The target is a GIY-YIG domain-containing protein from a Marinimicrobia bacterium: MNSWFVYLLVTEEGQTYVGATVDPDRRLRQHNGLIVGGARATAARVGQGLVWRRMCYVSGFPDNHAALQFEWRWKSLSRKKDLQGLDPVSRRMEALQQLLALDRPTSRAEPYSSYEGEGPVVHWE

The starting binder is a nanobody of 124 residues: EVQLVESGGGVVQPGGSLRLSCAASGFTISEYMMYWYRQAAGIERELIASISLGGLTLYVDSVKGRFTISRDNSENTMYLQMNSLRAEDTGLYYCAALYSRLRAGTPPEGNYYWGQGTLVTVSS

A model of the two together, with the target as the first chain:
């Protein structure tokens, strides 16, 4: 059984990227161009000589649909006007805290309380 | 009882240096993200530097190259080395700690431990 994770990457210059995966370590290598399969936006920063590091990952999703709903909402909250005055990392952190304070990521999603186990748990690195 | 206590603030001339300390008690910082914030008079508190559990450091542009955040988990203390100080660096400097494992349902404002602040004044 594969566990799904939602993760936040940062560069030393403060660029950010949010994604979802079953294998955060392999996915990080993809984003850094060490193996094939990265994203266009992350590859651009690697081309500039920057290195992506994982700042945190979120566990506790029952399936990929739950993880993708969480990922989508994290990105959506990060773009809200009330956060646009913050640097990119602070924006992601504030958005994540707002998302964790909800009972579910989107109006059609299952509530976190319905997940087996403890629901979403953030692991800062 | 959980506490963060900042020290090392003071009055310094432009171009001078100060080293701030943030000593933690009642918890160990090894499991925490650590931050420095500053608050100038009449302005909301702003993040200026952070250091992750793994040692990733991030700075806002206005302090990059002049300030260095560090942590010493064995001393349970975080530091901010401030060099090339400018008048606009004047303010109350706070440390903050965020636990590395956060569960859904935690209120956002309750996720941080905060210090009381240490005053830095840069004046000629």
């Amino acid at each position: 059984m594969n566990s799904w994770f939602v993760y936040l990457l940062v560069t030393e210059e403060g660029q950010t990227y949010v994604g979802a995966t079953v294998d955060p370590d392999r996915r990080l290598r993809q984003h850094n161009g060490l193996i094939v399969g990265g994203a266009r936006a992350t590859a651009a920063r690697v081309g500039q000589g920057l290195v992506w590091r994982r700042m945190c990952y979120v566990s506790g999703f029952p399936d990929n649909h739950a993880a993708l709903q969480f990922e989508w909402r994290w990105k959506s909250l990060s773009r809200k006007k009330d956060l646009q005055g913050l640097d990119p990392v602070s924006r992601r952190m504030e958005a994540l805290q707002q998302l964790l304070a909800l009972d579910r990521p989107t109006s059609r999603a299952e509530p976190y309380s319905s997940y087996e186990g403890e629901g979403p748990v953030v692991h800062w690195e | 009882e959980v506490q963060l206590v900042e020290s090392g603030g003071g009055v310094v001339q432009p171009g001078g240096s100060l080293r701030l300390s943030c000593a933690a008690s009642g918890f160990t910082i090894s499991e925490y993200m650590m931050y420095w914030y500053r608050q100038a008079a009449g302005i909301e508190r702003e993040l200026i530097a952070s250091i992750s559990l793994g040692g990733l450091t991030l700075y806002v542009d206005s302090v990059k190259g002049r300030f260095t955040i560090s942590r010493d988990n064995s001393e349970n203390t975080m530091y901010l080395q401030m060099n090339s100080l400018r008048a606009e660096d004047t303010g109350l400097y706070y440390c903050a700690a965020l636990y590395s494992r956060l569960r859904a349902g935690t209120p956002p404002e309750g996720n941080y431990y905060w210090g009381q602040g240490t005053l830095v004044t840069v004046s000629s």

All structures and outcomes described here are computed predictions, and none has been tested in the laboratory. Residues are numbered sequentially along each chain, not by an antibody scheme.

The site combines the target's C-terminal strand with neighboring strand and helix surfaces. The binder's CDR3 runs along that terminal stretch, making backbone hydrogen bonds to target Pro120, Val122 and Trp124, and reaches the helix bearing target Gln97 and Leu100. CDR2 holds the target's last residue, Glu125, and covers its Val10, Arg53 and Val89. Each mutant is made from and compared with the reference, the best design so far, which is initially the starting nanobody.

The first mutant carries L56Y in CDR2, where the leucine rests against target Val10 and Arg53. It ranks far lower than the reference. No reliable binding pose emerges, so the reason can only be inferred: an aromatic ring may be too bulky here.

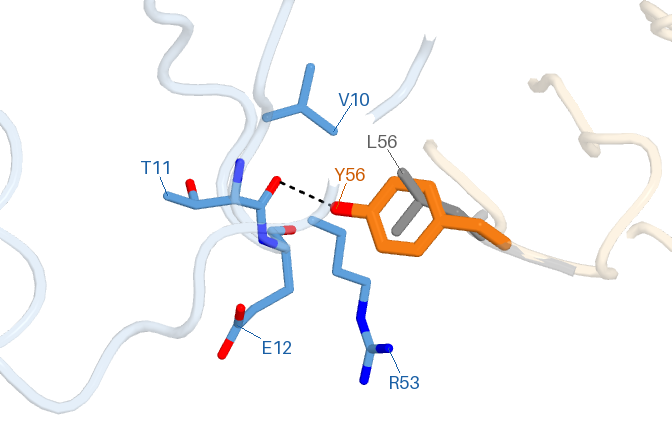
L56Y, with the old side chain in gray, the new one in orange, and target Val10, Thr11, Glu12 and Arg53 in blue. The close-ups each come from a single predicted structure, whose polar contacts are dashed; the text counts only contacts that most of the models share.

L58N replaces a nearby binder leucine that lies against target Glu12 and Val89. The calculation strongly disfavors it. The mutant cannot be placed on the target with confidence, perhaps because this design depends on the nonpolar contact the leucine provides.

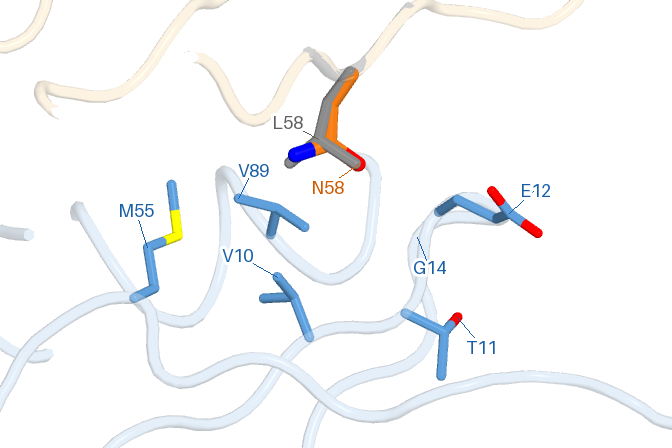
L58N overlaid on the reference pose, near target Val10, Glu12, Met55 and Val89.

L56H puts histidine in place of the leucine touching target Val10 and Arg53. Binding is predicted to be severely impaired. As with tyrosine, the pose is uncertain, which suggests that a flat ring with polar atoms is a poor substitute for an aliphatic side chain here.

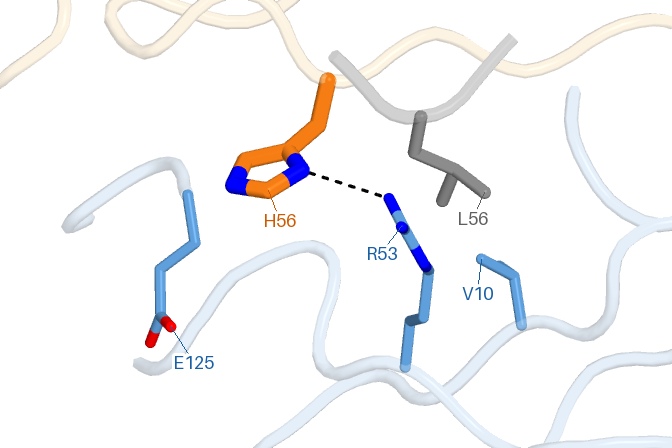
L56H beside target Val10, Arg53 and Glu125.

With L58F, the leucine next to target Glu12 and Val89 becomes a larger hydrophobic residue. This mutant ranks far lower. There is no dependable pose to inspect, but hydrophobicity alone appears insufficient, and the ring may not fit.

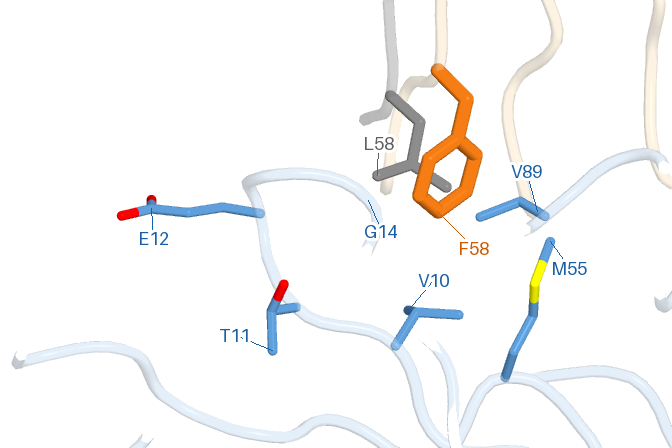
L58F among target Val10, Glu12, Met55 and Val89.

In CDR3, L102I alters a residue that bonds to the backbone of target Val122 and leans on both Val122 and Trp124. The substitution is favored by the calculation, and the mutant becomes the reference. Isoleucine keeps the backbone bond and the Trp124 contact but no longer packs against Val122. Elsewhere, binder Leu58 gains contact with target Val10, while binder Leu53 loses target Trp124. These shifts do not readily explain the gain; possibly a beta-branched residue steadies the extended backbone needed for strand pairing.

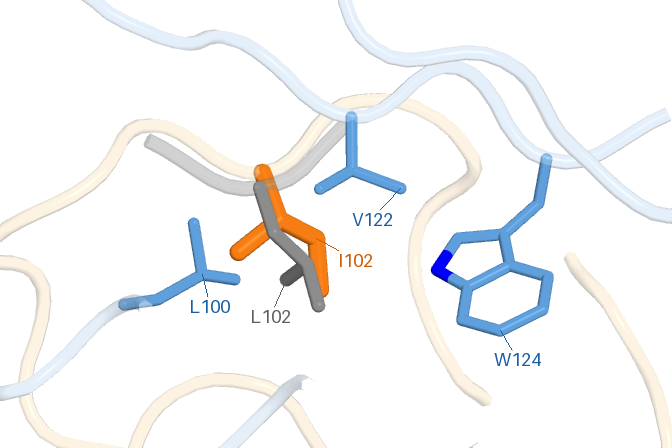
L102I with target Leu100, Val122 and Trp124.

R101F exchanges the adjacent binder arginine, which lies across target Val121 and His123, for phenylalanine. It is predicted to impair binding greatly. The complex has no well-defined arrangement, and the arginine's charge or flexible reach may be what is missing.

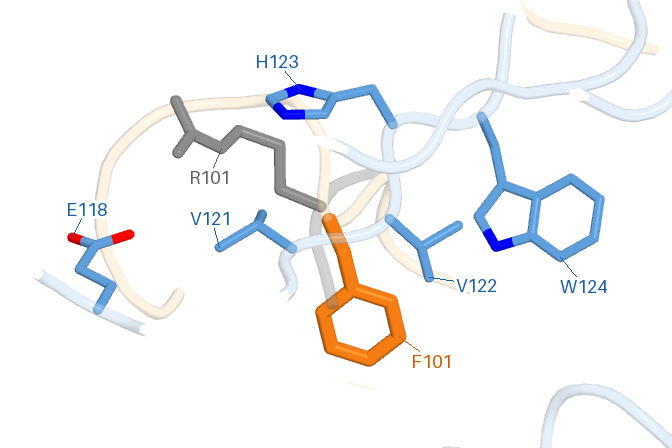
R101F superimposed on the reference pose, with target Glu118, Val121 and His123.

S100K lengthens a binder residue whose contact is a backbone hydrogen bond with target Trp124. The mutant ranks higher and takes over as the reference, carrying L102I with it. Lysine makes the same bond, and binder Leu53 regains its contact with Trp124. The new side chain has no steady partner, so the cause is unclear, although a positive charge might suit a target segment that includes Glu118 and Glu125.

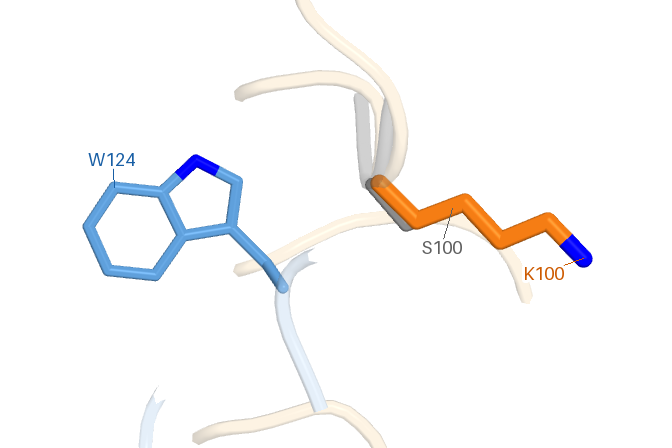
S100K next to target Trp124.

L58N is now made in this reference, where the leucine touches target Val10, Met55 and Val89. It is predicted to improve binding and is carried forward. The asparagine hydrogen bonds to target Asp87 and Ser90 while staying against Val89, and binder Leu56 picks up target Met55. An amide plausibly suits this border between polar and nonpolar surface. The same substitution was strongly disfavored before L102I and S100K, so those CDR3 changes may position the nanobody to take advantage of it. An outcome in one background need not hold in another.

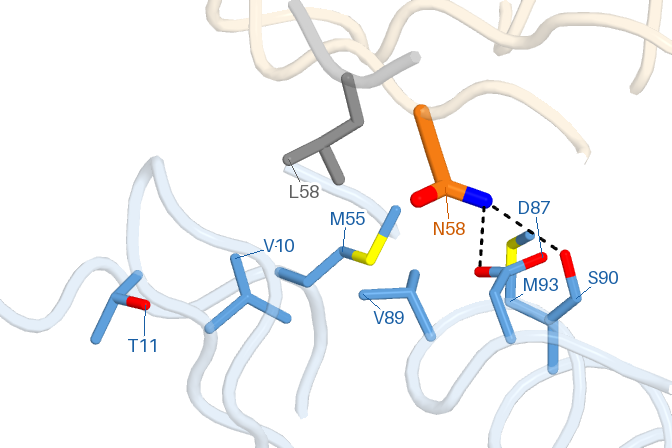
L58N with target Met55, Asp87, Val89 and Ser90.

P108H replaces a CDR3 proline that sits against target Gln97. The ranking is essentially unchanged, and the reference keeps proline. Histidine preserves the contact and adds a hydrogen bond to Gln97, whose benefit may be offset by the loss of proline's rigidity or of bonds to water.

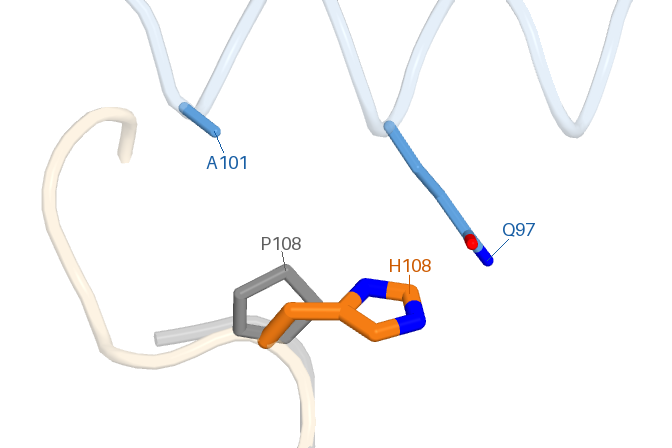
P108H near target Gln97 and Ala101.

L53I changes a CDR2 leucine that contacts target Trp124 and Glu125 and shares a backbone hydrogen bond with the latter. The calculation has no clear preference, so leucine stays. Isoleucine touches both residues but lacks the backbone bond, suggesting that this bond is dispensable when the surrounding contacts hold.

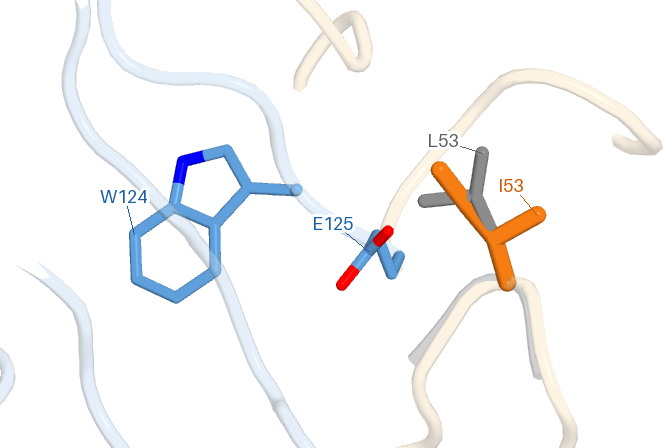
L53I against target Trp124 and Glu125.

Y112L removes the binder's Tyr112, a CDR3 residue that hydrogen bonds to target Gln97. The mutant ranks about level with the reference and is not adopted. Leucine makes no lasting contact with the target, so the tyrosine's bond probably contributes little.

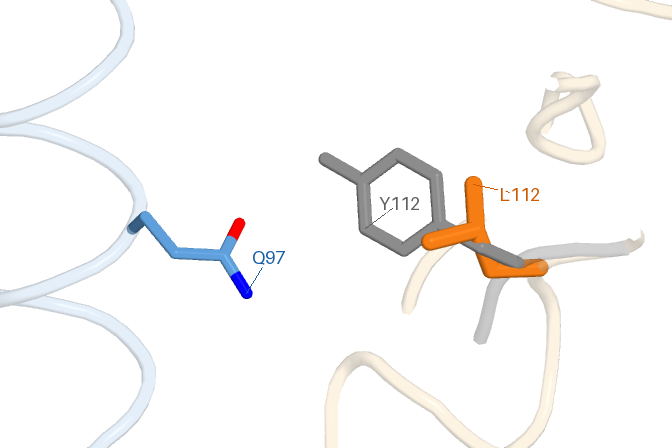
Binder substitution Y112L with target Gln97.

K100M swaps the lysine whose backbone pairs with target Trp124 for an uncharged residue of similar length. It is heavily disfavored by the calculation. No trustworthy pose results. Since both serine and lysine support the complex, this position may need a polar side chain more than a long one.

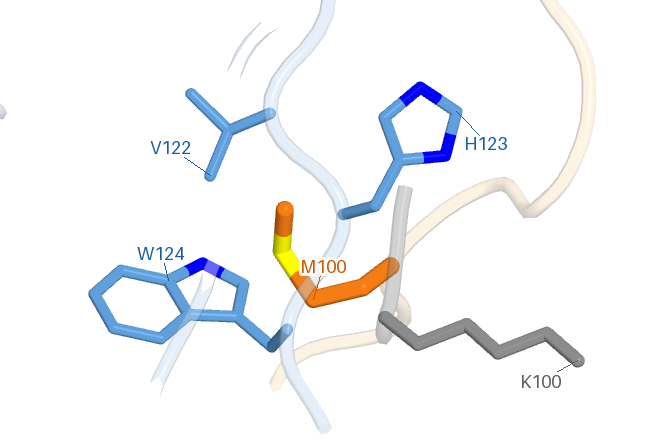
K100M laid onto the reference pose, alongside target Val122, His123 and Trp124.

In CDR2, S52F replaces a serine that hydrogen bonds to the backbone of target Glu125. The mutant ranks lower. Phenylalanine reaches target Met55, Val89 and Met93, but the serine's bond is gone, as is the backbone bond from binder Leu53 to Glu125. Binder Leu56 and Pro108 also lose target Arg53 and Gln97, respectively. The ring seems to gain its hydrophobic contacts by displacing other parts of the interface.

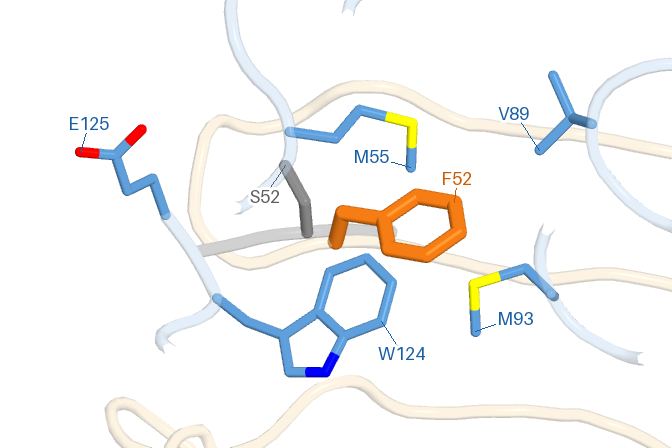
S52F with target Met55, Val89, Met93, Trp124 and Glu125.

R101V shortens the arginine that, in the current reference, forms a salt bridge with target Glu118 as well as covering Val121 and His123. A large impairment of binding is predicted. Valine only grazes target Val121, Val122 and His123 and cannot form the salt bridge. Binder Leu53 also loses its backbone bond to target Glu125, and binder Leu56 its contact with target Met55. Together with R101F, this points to a need for a long, positively charged side chain.

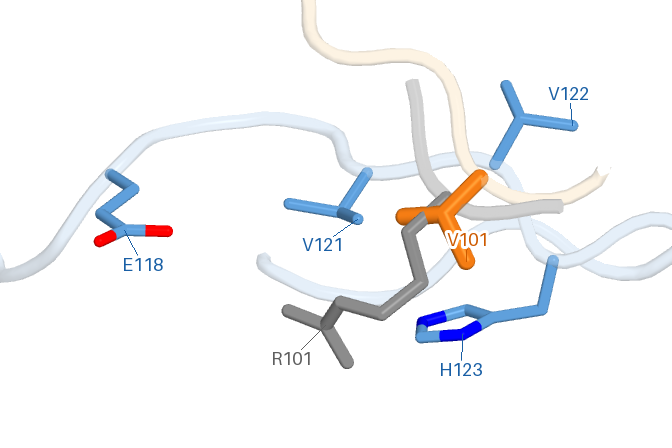
R101V facing target Glu118, Val121, Val122 and His123.

L56G strips away the side chain that now contacts target Val10, Arg53 and Met55. The calculation disfavors the change. Glycine scarcely reaches Arg53, and binder Asn58 trades its contacts with target Asp87 and Val89 for hydrogen bonds to target Arg53 and the Thr11 backbone. Binder Val60 meets target Asp87, while binder Ala104 loses target Leu100. The leucine likely both fills this patch and keeps its neighbors in place.

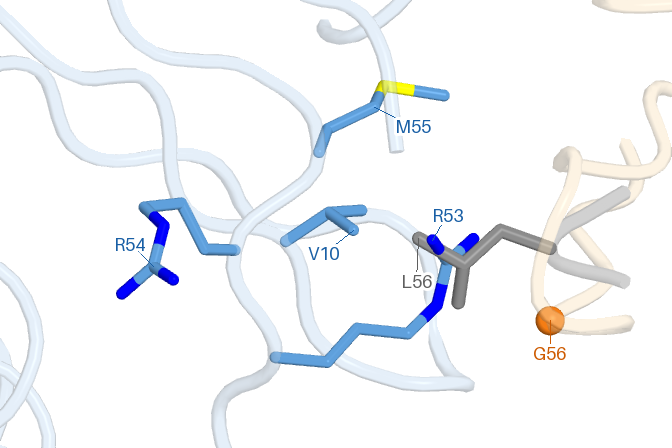
L56G beside target Val10, Arg53, Arg54 and Met55.

N58V replaces the asparagine that bonds to target Asp87 and Ser90 and touches Val89. This mutant ranks lower than the reference. Valine retains only the Val89 contact, which supports the inference that the hydrogen bonds give asparagine its advantage in this background.

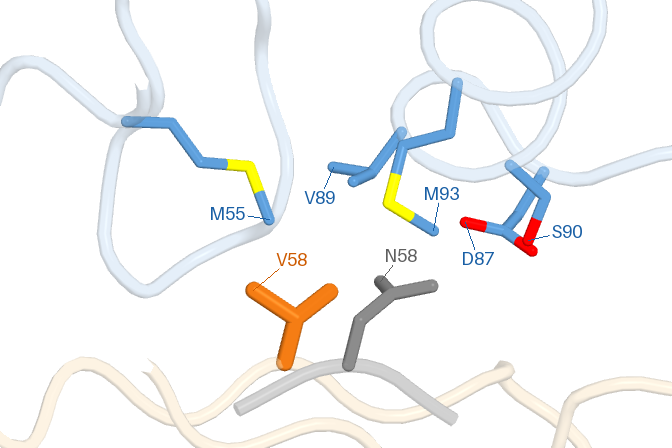
N58V with target Asp87, Val89, Ser90 and Met93.

The best design overall combines L58N, S100K and L102I, ranks far higher than the start, and has a confidently predicted interface: EVQLVESGGGVVQPGGSLRLSCAASGFTISEYMMYWYRQAAGIERELIASISLGGLTNYVDSVKGRFTISRDNSENTMYLQMNSLRAEDTGLYYCAALYKRIRAGTPPEGNYYWGQGTLVTVSS

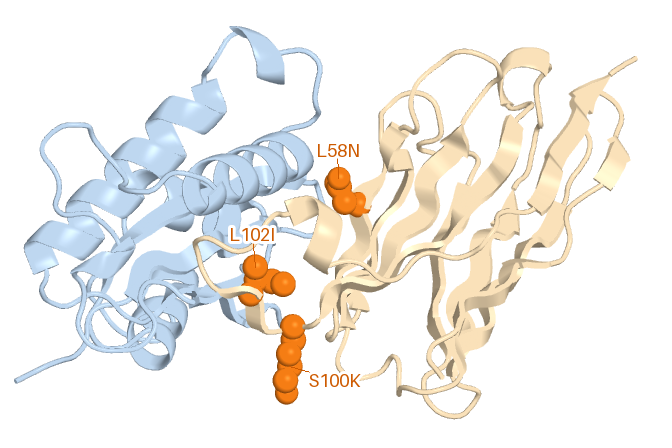
The whole final complex, with the target in pale blue, the binder in pale orange, and the side chains of L58N, S100K and L102I as orange spheres.

Against this target, the predictions favor a CDR3 that pairs its backbone with the C-terminal strand. Its preferred side chains are lysine at binder position 100, beta-branched isoleucine at 102, and arginine at 101 to span target Val121 and His123 and reach Glu118. In CDR2, they favor a small hydrogen-bonding residue at 52, leucine or isoleucine at 53 against target Trp124, and leucine at 56 over target Val10, Arg53 and Met55. Asparagine at 58, bonding to target Asp87 and Ser90, is favored once the CDR3 substitutions are present. Binder positions 108 and 112, near target Gln97, tolerate the changes tried.

The calculations argue against aromatic rings at binder positions 52, 56 and 58, glycine at 56, valine at 58, and hydrophobic replacements for the charged residues at 100 and 101.